User: I have a 65-residue minibinder for the target RPS9. How does the starting design sit on it?

Target: MGGVIRRRKIATTPRNPWEKSRIIKELQLLGKYGLRNKKELWTILTISKKDKEQARKLLITTDKEEFMTEGRALLNKLFKLGLISGVDFNDEEDIMKCLKDVLNLELGDYLERRLQSCVARVGYGRNMNHARSLITQSQIVLDGRVVNKPGMMIRSENEGKIQINPNSALGKGKKGRFAKKSEKKEEEE

Starting binder: SILHRIARDNRIIIHQIKSGRVDIKESIKILKRNLRILRSIKRKTKEVKHLIMITMRNIILLENQ

Predicted complex (target, then binder):
Amino acid sequence: MGGVIRRRKIATTPRNPWEKSRIIKELQLLGKYGLRNKKELWTILTISKKDKEQARKLLITTDKEEFMTEGRALLNKLFKLGLISGVDFNDEEDIMKCLKDVLNLELGDYLERRLQSCVARVGYGRNMNHARSLITQSQIVLDGRVVNKPGMMIRSENEGKIQINPNSALGKGKKGRFAKKSEKKEEEE
Amino acid sequence: SILHRIARDNRIIIHQIKSGRVDIKESIKILKRNLRILRSIKRKTKEVKHLIMITMRNIILLENQ
Repeated sequence: MGGVIRRRKIATTPRNPWEKSRIIKELQLLGKYGLRNKKELWTILTISKKDKEQARKLLITTDKEEFMTEGRALLNKLFKLGLISGVDFNDEEDIMKCLKDVLNLELGDYLERRLQSCVARVGYGRNMNHARSLITQSQIVLDGRVVNKPGMMIRSENEGKIQINPNSALGKGKKGRFAKKSEKKEEEE
Repeated sequence: SILHRIARDNRIIIHQIKSGRVDIKESIKILKRNLRILRSIKRKTKEVKHLIMITMRNIILLENQ
């Protein structure tokens, strides 16, 4: 399939000073997901656009082997990340339907798969900012290994394997100054 | 034949998509009409099945611009 680059590339369209709703949406996403800056947002946007561009390329291709092979590769990747549903990409129609789902993915769906988002969802962090701090302070392990990158994309199978680092201060039951005083009084009583 | 016309429509619309000069609304209208015709054919030959698949793929692409 020829690589048709659409004349209206969404990601490369220059910002218009009249695009208040885009600016507001970006600020809402930064706040909702606890992102440090727009660069972290644009990194995820780039990944999302690459996946959508691949899906569009596959929908145009006339090569059935390319469609099936590369379609399965893309869809398996996204399924393992928890972005699409579907476990069996055996025929052309199934792949076609799943490629439609890829085109409908939103930026927020990708942001939910960041380690920061998963840590907050599990409940270890009180909010996205606290979850980010726990990660950067090496207080989070994934399957026993310390993970310290808030932007790490988490596979759906690994979400349940996110735990507090047993060797960190938090994992050893270390608490804030006032919590220590309260706990000590209870033990003495 | 009707199948040749449907195949020609698909080729023209694919070309327009690749060049960025597609009329999205009109093309979807044509493709959906063609899909209804294809689905009404009782004998699903290999050609008819292929045309259904290509027509459906083009509709998906255009609807998700």

Advisor: Mostly through its third helix. Binder M53, M56 and I60 gather around target M96, while binder R57 forms a salt bridge with target E92. Binder L61 and, from the first helix, K18 rest on target I60, and binder N64 reaches target R56 and L103 from the closing loop. All structures and outcomes here are predictions from modeled complexes, not measurements.

User: What happens in the first trial, R57Y?

Advisor: R57Y scores below the start. Besides pairing with target E92, the arginine hydrogen-bonds to the backbone of target L59 and T61 and lies against L59, F67 and M96. The tyrosine variant has no reliable pose, plausibly because a rigid, neutral ring cannot replace a flexible, positive chain.

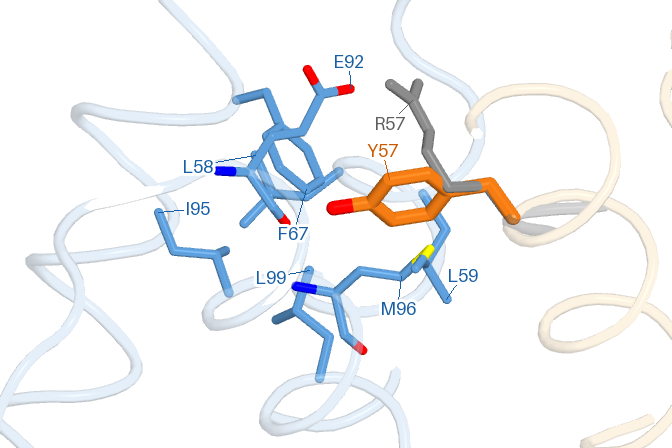
R57Y is laid onto the earlier pose, with the old side chain gray, the new one orange and target residues, including L59, F67, E92 and M96, blue. Here and below, any dashes link polar atoms that lie close in one sampled model; the text counts only contacts that most of the models share.

User: And M53R, a turn earlier on that helix?

Advisor: M53R is a predicted loss against the start. Methionine lies across target E92, E93 and M96, whereas arginine leaves the binder's placement uncertain. Despite the nearby acids, this spot may prefer nonpolar packing.

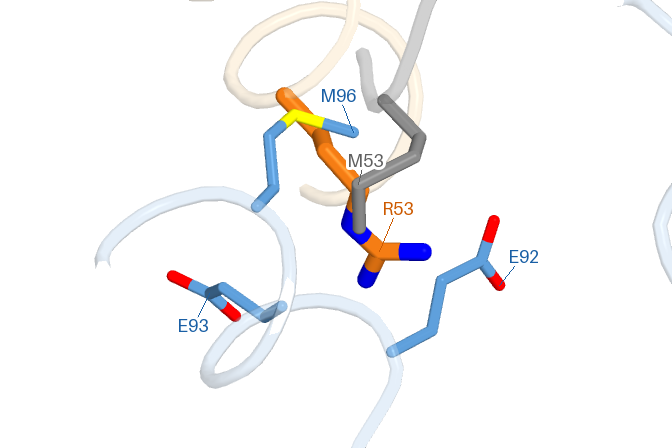
M53R is shown with target E92, E93 and M96.

User: How does S19K+I60Y do?

Advisor: The pair scores below the start. Binder S19, in the first helix, has no consistent target contact, while binder I60 touches target M96 and K100. No dependable pose emerges. Tyrosine may be too bulky, but the two swaps cannot be judged separately.

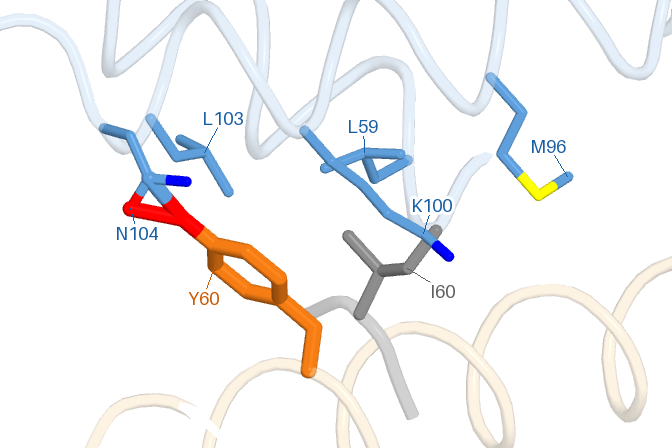
I60Y is shown near target L59, M96 and K100.

User: What about N64V in the loop?

Advisor: N64V gives a predicted loss, so the start remains the current lead. Asparagine touches target L103, and its backbone hydrogen-bonds to target R56. The valine variant cannot be placed with confidence; a branched side chain with no polar group may suit this site poorly.

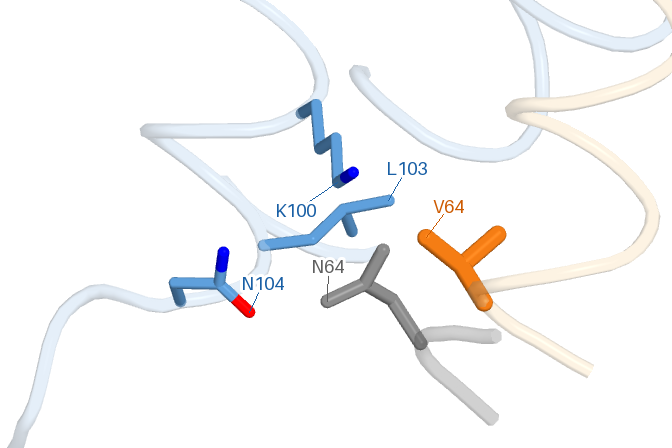
N64V appears beside target K100, L103 and N104.

User: And N64H?

Advisor: N64H scores above the start and becomes the current lead. Histidine keeps the contact with target L103, adds packing against K100 and hydrogen-bonds to N104, though the backbone bond to R56 is absent from this model. Its ring probably helps by offering both a flat surface and polar nitrogens.

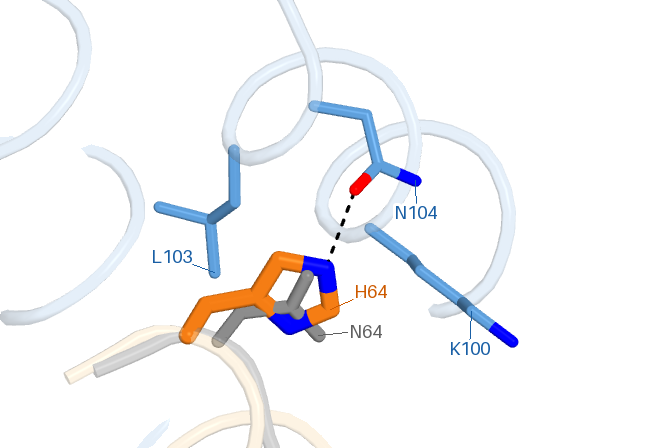
N64H appears beside target K100, L103 and N104.

User: What does K18F+I60V do on top of that?

Advisor: It brings a large predicted loss. In the current lead, binder K18 touches target I60, and binder I60 meets target M96 and K100. The variant has no trustworthy pose. Valine's shorter reach, phenylalanine's bulk or both could be responsible.

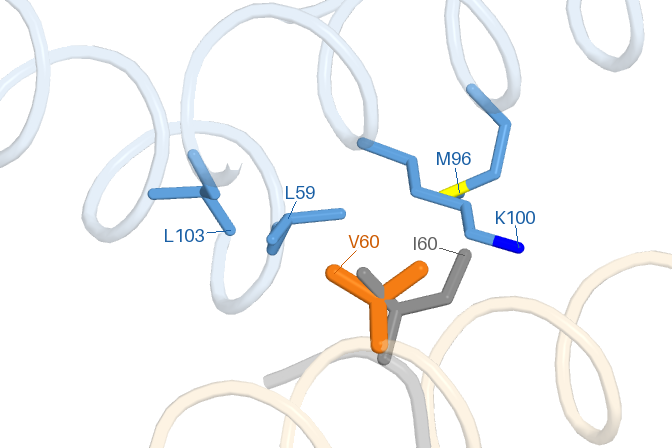
I60V is drawn with target L59, M96, K100 and L103.

User: How does L61F, on the third helix, fare?

Advisor: L61F scores far above the current lead and is carried forward with N64H. Phenylalanine touches the same target residues as leucine does just before the swap: R56, L59 and I60. Its broader ring probably covers that largely nonpolar patch more fully. Binder I60 also gains a contact with target L59.

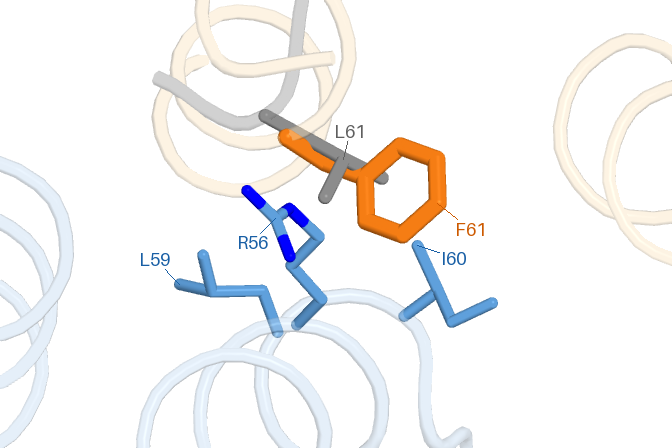
L61F is drawn with target R56, L59 and I60.

User: What about I60L in the binder?

Advisor: I60L is a predicted loss against the current lead. Leucine keeps target L59 and K100 but lets go of M96. Binder H64 also loses target K100, although binder Q65 gains a hydrogen bond to target R56. Since leucine and isoleucine are the same size, shape seems to matter here.

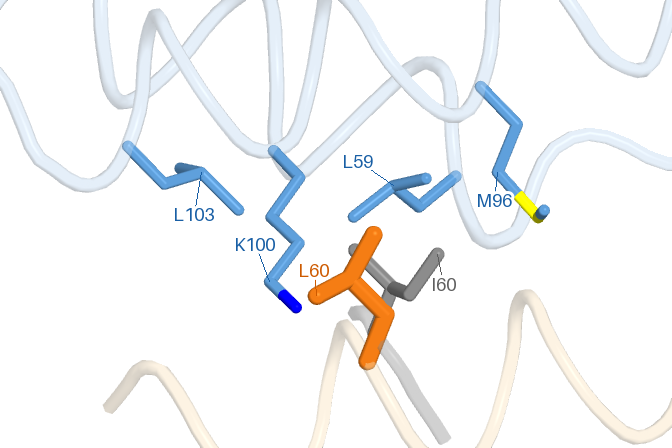
I60L is shown among target L59, M96, K100 and L103.

User: And N58S+F61Y?

Advisor: This trial scores about level with the current lead, and neither swap is kept. Binder N58, on the third helix, only grazes target L59 and I60, and serine makes no lasting contact. Tyrosine covers target R56, L59 and I60 as phenylalanine does, suggesting that either ring can serve.

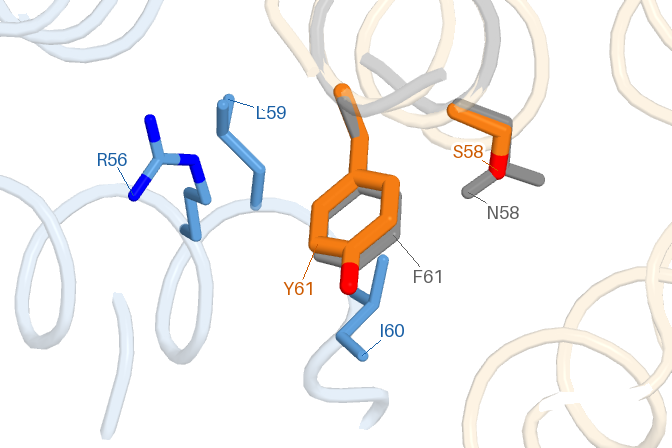
F61Y+N58S is shown with target R56, L59 and I60.

User: What comes of I60F?

Advisor: A large predicted loss follows I60F. The ring keeps target L59 and K100 but trades M96 for L103. Binder R57 loses its hydrogen bonds to the backbone of target L58 and L59, and binder H64 loses target K100, though binder I54 picks up target T62. The larger side chain may be nudging its neighbors out of place.

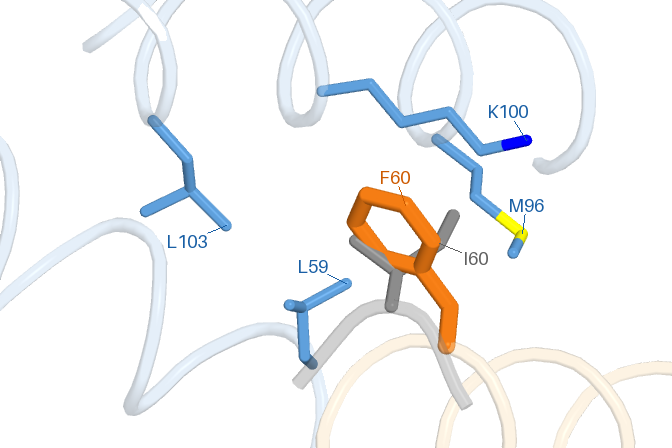
I60F is shown among target L59, M96, K100 and L103.

User: How does H64Q compare?

Advisor: H64Q scores far below the current lead. Glutamine still touches target L103 and hydrogen-bonds to N104, but lacks the K100 packing and the backbone bond to R56 that histidine has in this lead. Binder R57 also loses its bond to target L58. Reaching N104 is apparently not enough without the ring.

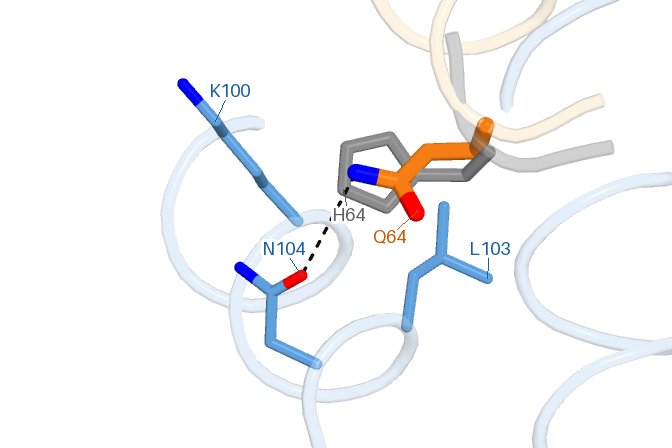
H64Q appears with target K100, L103 and N104.

User: What about R57Q+F61M?

Advisor: Together they give a large predicted loss. Glutamine removes the charge that pairs with target E92, and methionine removes the ring lying on target R56, L59 and I60. Either could matter, and no convincing pose is available to show the new contacts.

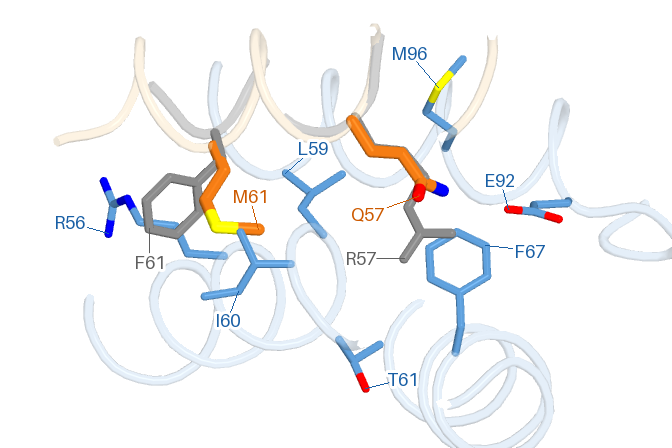
R57Q+F61M is laid onto the earlier pose near target R56, L59, I60 and E92.

User: And F61E alone?

Advisor: F61E lands far below the current lead. Glutamate still touches target R56, L59 and I60, but forms no salt bridge with R56. Binder R57 loses its bonds to the backbone of target L58 and L59, while binder I54 gains target T62. Putting a charge against nonpolar side chains is likely costly.

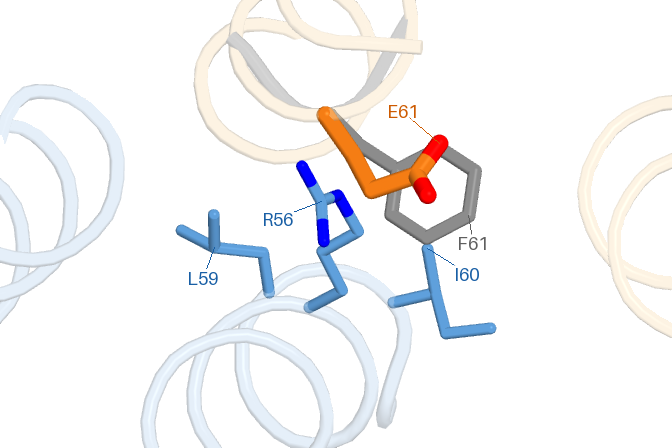
F61E is drawn with target R56, L59 and I60.

User: What does R57Y do now that H64 and F61 are present?

Advisor: Here R57Y is a large predicted loss. Arginine's salt bridge to target E92 is impossible for tyrosine, and the pose is again unresolved. The swaps at 61 and 64 do not appear to make a ring acceptable at 57.

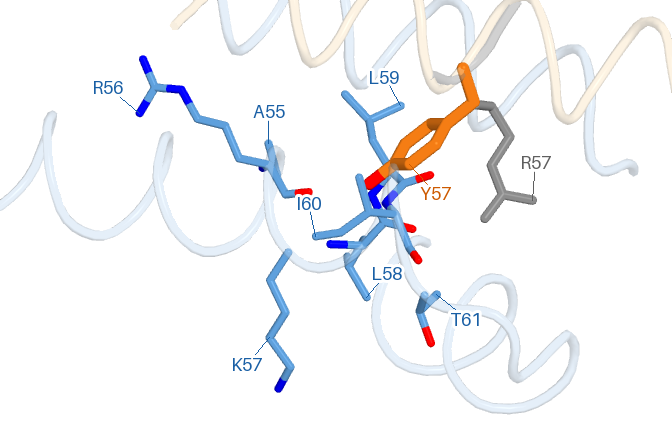
R57Y is laid onto the earlier pose beside target L58, L59, I60 and T61.

User: How about R57K+N58L?

Advisor: R57K+N58L is a predicted gain and becomes the current lead. Lysine gives up arginine's hydrogen bonds to the target backbone, but keeps the E92 salt bridge and the packing on L59, F67 and M96, and also lies against E92. Binder L58 settles on target I60, which asparagine only brushes, and binder I54 gains target T62. Retained charge plus added nonpolar contact may explain the gain, but neither swap is tested alone.

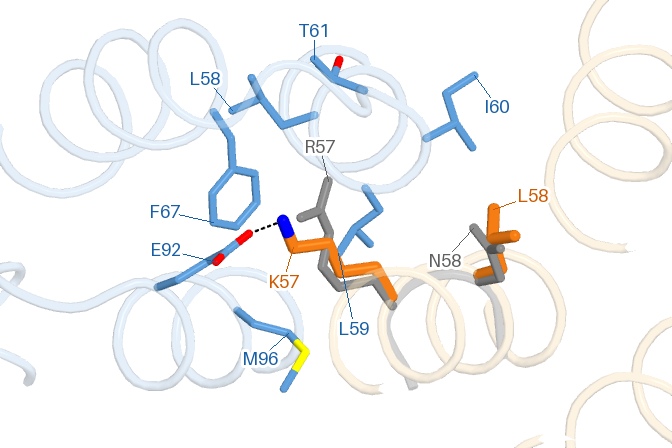
R57K+N58L is shown with target L59, I60, F67, E92 and M96.

User: Which design comes out best overall?

Advisor: The one carrying R57K+N58L+L61F+N64H, which scores far above the start and has a confidently predicted interface.

Final binder: SILHRIARDNRIIIHQIKSGRVDIKESIKILKRNLRILRSIKRKTKEVKHLIMITMKLIIFLEHQ

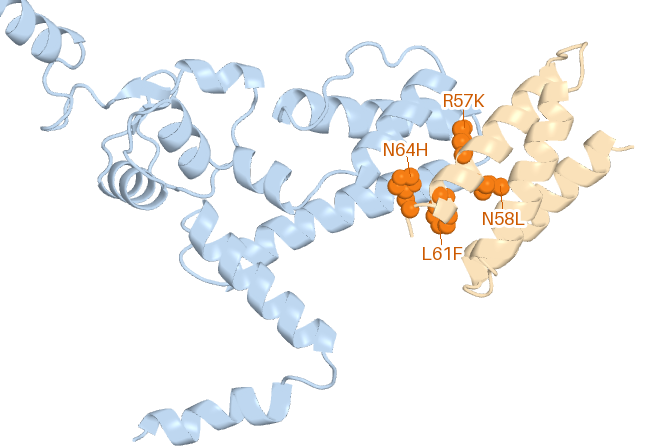
The whole final complex shows the target in pale blue and the binder in pale orange, with side chains that differ from the start as orange spheres.

User: So what does this target want from a binder?

Advisor: The predictions favor a helix laying nonpolar side chains over target L59, I60 and M96, with a flexible positive residue at binder 57 to meet target E92. Binder 61 does best with an aromatic ring, 60 with isoleucine reaching target M96, and 64 with histidine against target K100, L103 and N104. Methionine suits binder 53, and leucine at 58 is favored in combination with lysine at 57.

On the binder, they argue against tyrosine at 57, arginine at 53, glutamate at 61, leucine or phenylalanine at 60, and valine or glutamine at 64.